The starting design is a 126-residue nanobody that sits against a Leptospira oxidoreductase (an FAD-binding domain protein), mainly through its CDR3 loop. All structures and binding outcomes here come from computational prediction, not from measurement.

Target sequence, possibly a single domain of the protein: MTKFSKRAEIKNICKKNGSVIITFVSKNGPLNFLGGQYIILNSGLKTKDGKEIKRAYSIFSSDAQQEEFQICIQPVKGGIISNHIPNLAIGSELEFSGPWGKFFENPNWPKKGKFF

Starting nanobody: EVQLQASGGGLVQAGGSLRLSCAASGRTFSLYDMAWFRQAPGKEREFVTAISGSGGNTSYTDSVKGRFTISRDNAKNTVYLEMNSLKPEDTAVYYCATALDGNLVGVHHEEVYDYWGQGTQVTVSS

Predicted structure:
């Protein structure tokens, strides 16, 4: 167990227009993200040589809600993560890190804000 | 399962140009977002640029915007990095990297990339 990893519990999985929207509850309190930021999710899977498979997802939900957050996964034929996470049970816990990405000006924080 | 081979590095004077290539084998190339990273002597490897599987989205680190252009030819399973107006601070080993079903455009963290090519040396003399 890494002492800096955060944990999230799957609250809901919803298919929408060919995408999968997953709602997580943060287990470590409010995430404190800003619009345009992303998280890195540990899938729970490993490569053949034992490397943990991690993926970055933009936070899909509004930053007005900090106890929960959503990601959007586009399933890809032959994809490992995009076909694994959507099939997990409600209540499953995953490790993640974040928020990552640069701060943006408020309001209507553009995803294309300044990056340094 | 995916093998990447970077090539095209060399020695060039400041203001010059180079074209790097990253050839991929193994899996369907158009499903992979691709990225270039670089590592200068004594420094950590840093993100340079990425391109989506379709070629429709790109991102660049600020220090290379306007000078570097990433592109891909999915028929040849190859990603290119056109480097213009090269500066001595661009001197580095350049690596290409990818992951299947990852959204890599704009993501600078090495840990989300599963497959890495060998590097190709770019040296820019003043």

Residues are numbered sequentially along each chain, not by an antibody scheme. In the binder's CDR3, D101 forms a salt bridge with target R55 and hydrogen bonds to the backbone of target I80, I81 and S82, at the start of a helix. Binder H109 lies against target Y38, I40 and W100, while binder V112 rests on target I40, K54 and R55. Binder D114 pairs with target K51 and R55. Outside CDR3, binder E1 and R27 reach target K48 and G78, respectively.

## Design 1: H109R

For the H109R variant, the predicted strength of binding grows greatly. In CDR3, the histidine hydrogen bonds to target Y38 and packs against Y38, I40 and W100. Arginine keeps I40 and W100 but gives up Y38. Elsewhere, binder Y115 meets target T47, binder L100 leaves target G79, and binder D101 loses both its salt bridge to target R55 and its contact with V76.

Arginine can lay its long chain and flat, charged tip against nonpolar and aromatic groups, which may suit this patch, although the contacts alone do not explain so large a gain. This design becomes the current lead.

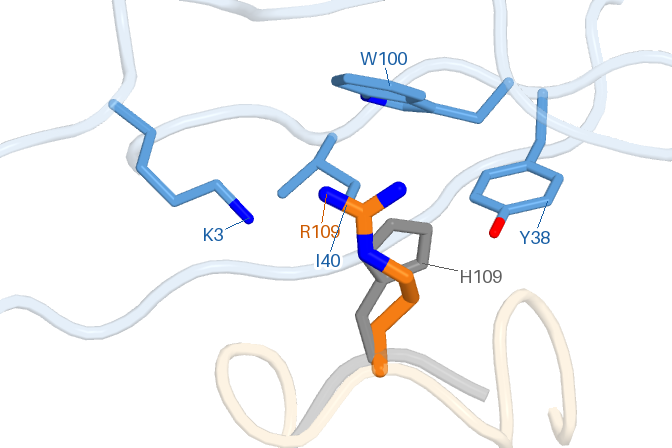
H109R near target K3, Y38, I40 and W100, with the old side chain in gray, the new one in orange and target residues in blue. In every panel, a dashed line is a polar contact in that particular model; the discussion ignores those that don't recur across predictions.

## Design 2: E111Y

E111Y appears to compromise predicted binding severely. In the current lead, this CDR3 glutamate lies against target I40 and K54. With tyrosine, the binder cannot be placed reliably, so there are no new contacts to interpret. Losing a negative charge beside a lysine is a plausible cause. The lead keeps E111.

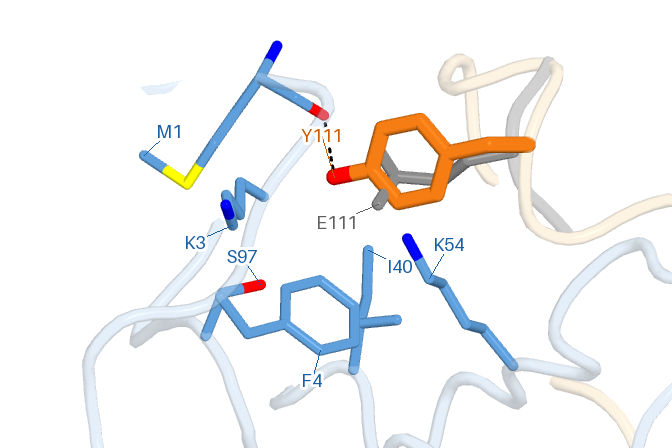
E111Y, with target residues including K3, F4, I40 and K54.

## Design 3: G102Y

G102Y, in the binder's CDR3, greatly weakens modelled binding to the target. Glycine only grazes target R55, whereas tyrosine packs against it and hydrogen bonds to the backbone of target A56. The binder shifts, and its V112 gains contact with target K54 and R55. However, binder L100 leaves target I80, and binder D101 loses a hydrogen bond to target S82.

Making room for the ring may disturb the neighbouring grip on the helix, at a cost the new contacts do not repay. Glycine stays.

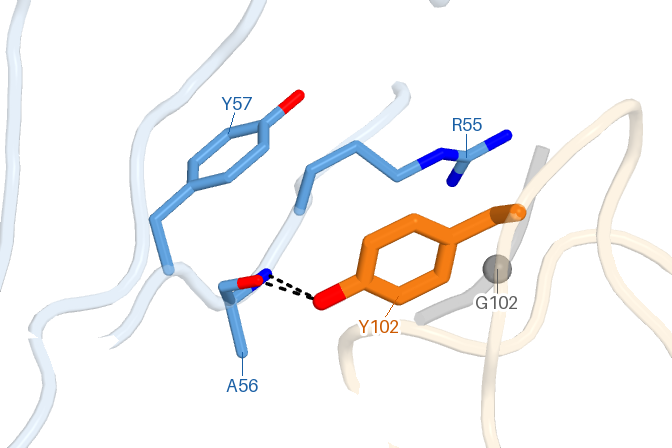
G102Y beside target R55, A56 and Y57.

## Design 4: G106I

The G106I variant's predicted affinity stays about level with that of the current lead. This CDR3 glycine brushes target Y38 and A56, and isoleucine finds no consistent partner. As the pose shifts, binder D101 and N103 engage target R55, and binder L104 meets target Y57. Meanwhile, binder L100 loses its backbone hydrogen bond to R55 and its packing against target I80. The gains and losses may roughly cancel, and the replacement is not carried forward.

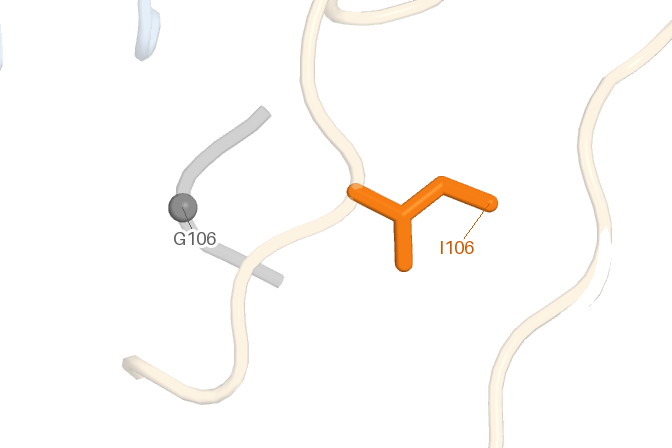
G106I, with the old binder laid onto the new pose and no target residue near enough to draw.

## Design 5: G102R

G102R seems to diminish computed affinity sharply. Where glycine lightly touches target R55, arginine leaves the binder without a dependable pose. Repulsion between the two arginines could contribute, but uncharged tyrosine also fares badly here. The simpler inference is that the loop needs glycine's small size or backbone freedom. The current lead is unchanged.

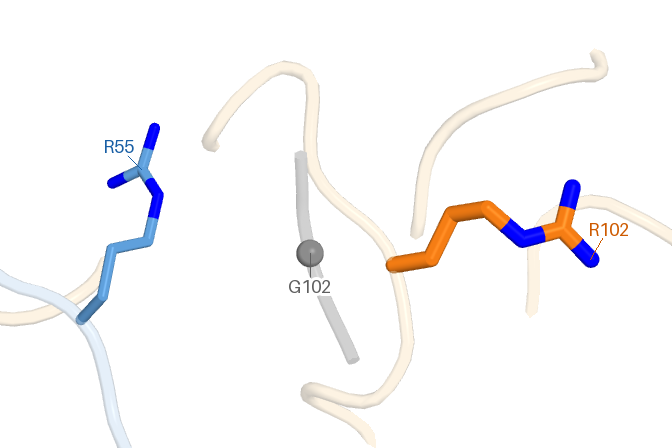
G102R beside target R55.

## Design 6: E111M

With E111M, the expected strength of binding shrinks greatly. Glutamate's contacts with target I40 and K54 again give way to an uncertain placement of the binder. Methionine is flexible and could in principle pack against isoleucine, so the bulk of a ring is unlikely to be the whole problem at this position. Both replacements remove the carboxylate, which suggests that the charge matters. E111 is retained.

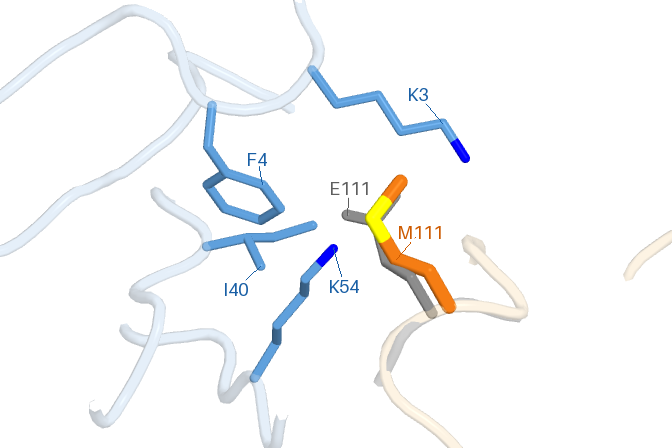
E111M with target K3, F4, I40 and K54.

## Design 7: R109F

In the prediction, R109F appears to compromise binding badly. Phenylalanine keeps arginine's contacts with target I40 and W100 and adds Y38. Binder D101 regains target R55 and V76, and the backbone of binder E111 hydrogen bonds to target K51, while binder Y115 leaves target T47.

Much of this resembles the starting design, which also has a ring at 109. Covering the patch seems insufficient without arginine's reach or charge, and the lead keeps R109.

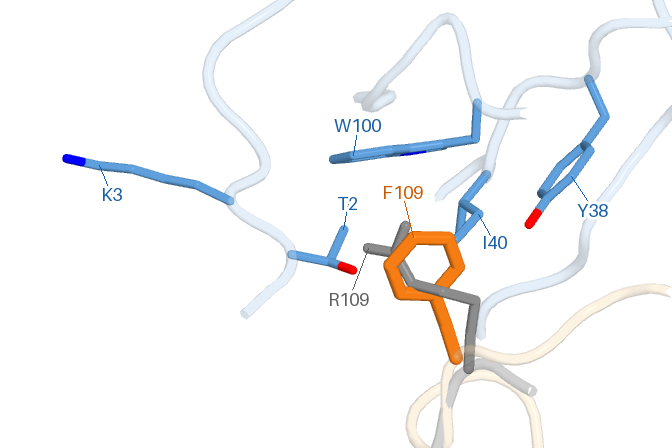
R109F among target T2, K3, Y38, I40 and W100.

## Design 8: Y113W

Y113W, late in CDR3, weakens predicted binding to the target. Both residues hydrogen bond to target K51 through their backbone, an interaction that needs no particular side chain. Binder V112 gains packing against target R55, while binder D101 loses a hydrogen bond to target S82. The larger ring may therefore act indirectly, by changing how the loop settles. This design does not replace the current lead.

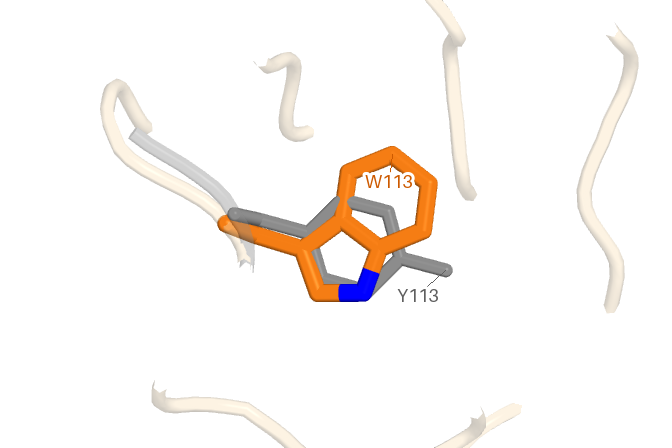
Y113W, with no target residue close enough to be shown.

## Design 9: L100F

The L100F variant's modelled affinity rises above that of the current lead. Leucine at this CDR3 position makes a backbone hydrogen bond to target R55 and packs against target I80. Phenylalanine preserves both and also covers target G79. Glycine leaves its backbone exposed, so a broad, flat ring plausibly fits this surface better than a branched chain does. The current lead now carries H109R and L100F.

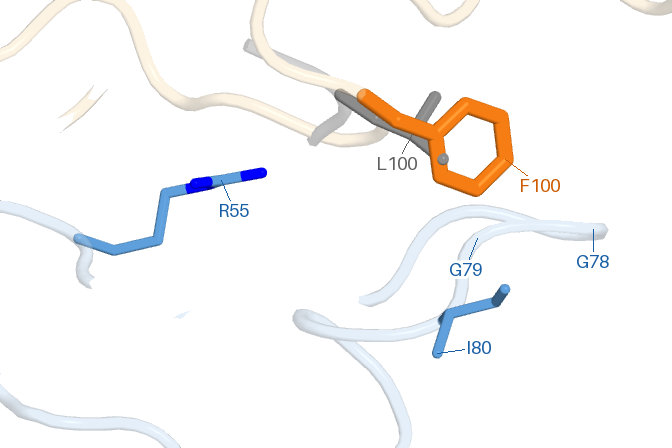
L100F beside target R55, G78, G79 and I80.

## Design 10: Y115R

Y115R seems to leave predicted affinity intact. At the end of CDR3, tyrosine rests against target T47, whereas arginine forms a salt bridge with D49 in the same target loop. Charged groups must shed some water to pair, so a new salt bridge may be worth no more than the packing it displaces. The lead keeps Y115.

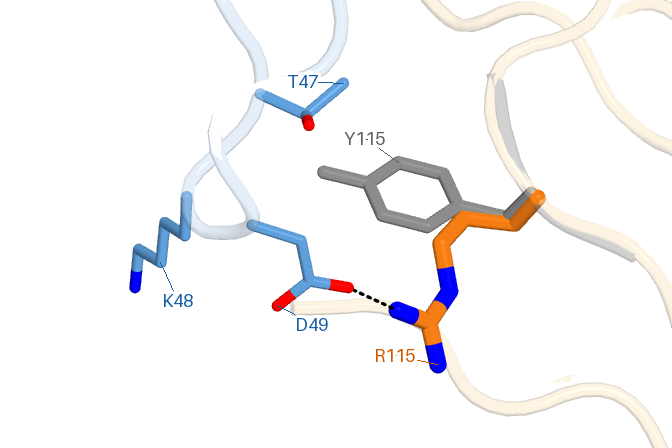
Y115R near target T47, K48 and D49.

## Design 11: L31Q

For the L31Q variant, the computed strength of binding shrinks. This CDR1 leucine lies against target G78. Glutamine instead touches target V76 and hydrogen bonds to the backbone of target K77, while binder F100 picks up G78. One reading is that the new bond does not repay the cost of drawing a polar amide out of water and giving up leucine's nonpolar contact. L31 stays.

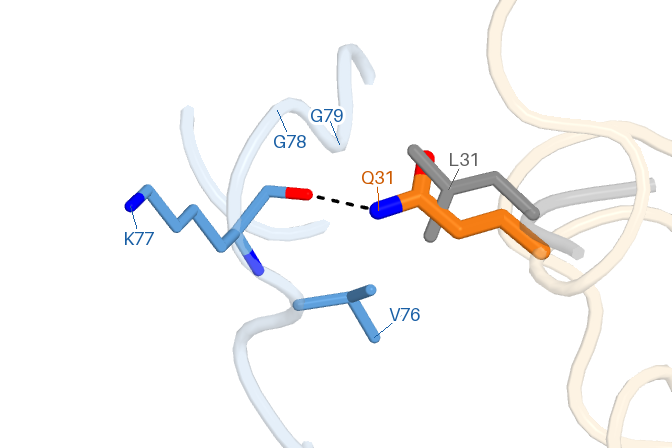
L31Q beside target V76, K77, G78 and G79.

## Design 12: Y113W

Y113W, now made in the lead containing F100, appears to boost predicted binding. The backbone hydrogen bond to target K51 is again unchanged, but this time binder E111 gains a salt bridge with target K54.

Only L100F distinguishes this design from design 8, so the effect of tryptophan seems to depend on the rest of the loop. Here it may help position E111 toward the lysine. W113 joins R109 and F100 in the current lead.

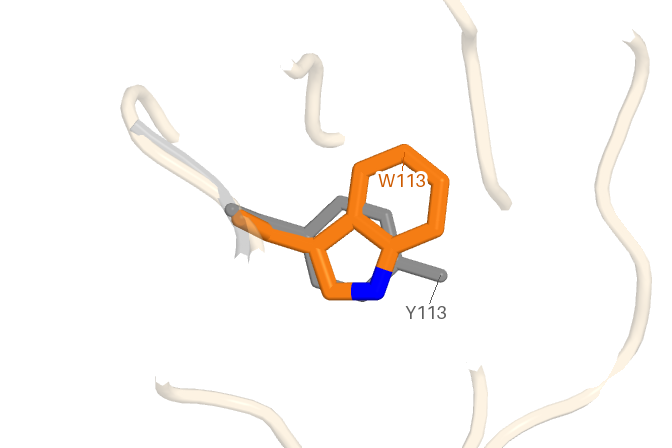
Y113W in the F100 background, with no target residue within drawing distance.

## Design 13: D114N

D114N, in CDR3, weakens expected binding to the target. Asparagine is nearly the same shape as aspartate but neutral, and the salt bridge with target R55 becomes a hydrogen bond. Binder F100 trades target G79 for I53, and binder V112 loses its packing against R55. Binder L31 and D101 gain packing against target V76 and I80, respectively, and binder E1 no longer sits close to the like-charged target D49. These gains apparently do not offset the losses, of which the charge pair is the most direct. D114 is kept.

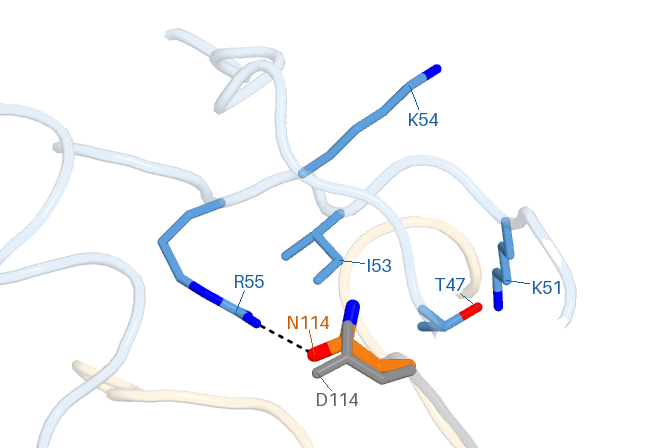
D114N with target T47, K51, I53, K54 and R55.

## Design 14: R109M

The R109M variant's predicted affinity sinks far below that of the current lead. In this lead, arginine touches target Y38, I40 and W100, and methionine holds only the last two. Binder V107 takes over from V105 against target Y38 and A56, and binder N103 loses its hydrogen bond to the A56 backbone. Methionine mimics arginine's flexible stem without its charged tip, which points to the tip as important. R109 remains.

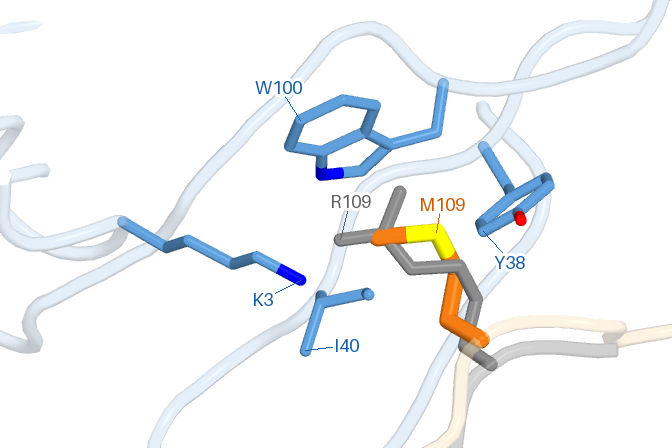
R109M near target K3, Y38, I40 and W100.

## Design 15: R109I

R109I seems to diminish modelled affinity steeply. Of arginine's three target partners, isoleucine reaches only Y38, and the pose shifts. Binder N103 again loses its bond to target A56, and binder V105 leaves Y38 and A56, although binder V107 gains A56. A short, branched side chain probably cannot span the patch, and it too lacks arginine's tip. The replacement is not kept.

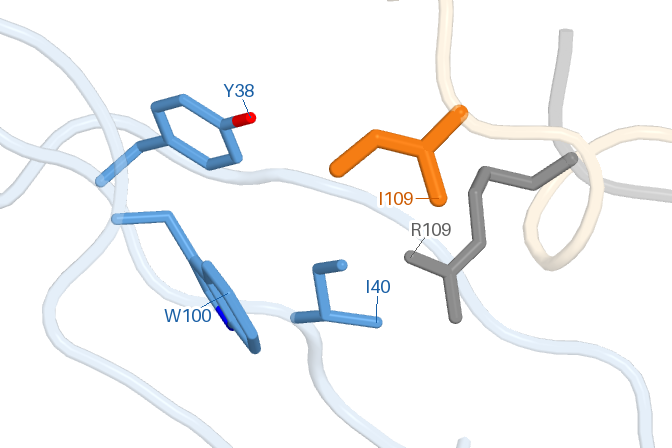
R109I beside target Y38, I40 and W100.

## The final design

The best design overall is design 12, which carries H109R, L100F and Y113W. It is predicted to bind far better than the starting nanobody, and its interface is modelled with confidence.

Final sequence: EVQLQASGGGLVQAGGSLRLSCAASGRTFSLYDMAWFRQAPGKEREFVTAISGSGGNTSYTDSVKGRFTISRDNAKNTVYLEMNSLKPEDTAVYYCATAFDGNLVGVHREEVWDYWGQGTQVTVSS

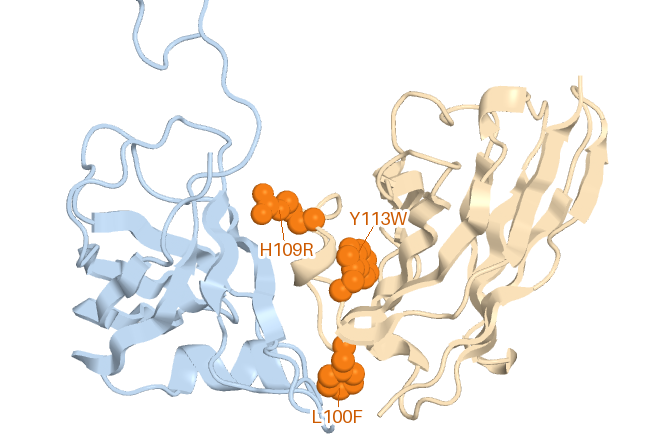
The whole final complex, with the target in pale blue, the binder in pale orange and the changed side chains F100, R109 and W113 as orange spheres.

## What this target wants

The predictions favor an interface carried by CDR3. They strongly prefer arginine at binder position 109, across target Y38, I40 and W100, over histidine, phenylalanine, methionine or isoleucine, even though it shows no salt bridge. At position 100 they favor a flat aromatic ring over target G79 and I80. Binder D101, which caps the target helix, and binder V105 and V112, which pack against its strands, also hold the modelled interface, though none was varied.

Acidic side chains are favored at binder positions 111 and 114, facing target K54 and R55, as are glycine at 102 and leucine over glutamine at 31. Tryptophan at 113 helps only in the design that also has F100, while positions 106 and 115 each tolerate the one replacement tried. The predictions argue against neutralizing E111 or D114, putting a large side chain at 102, or trading R109 for a purely nonpolar residue, even when the replacement adds contacts.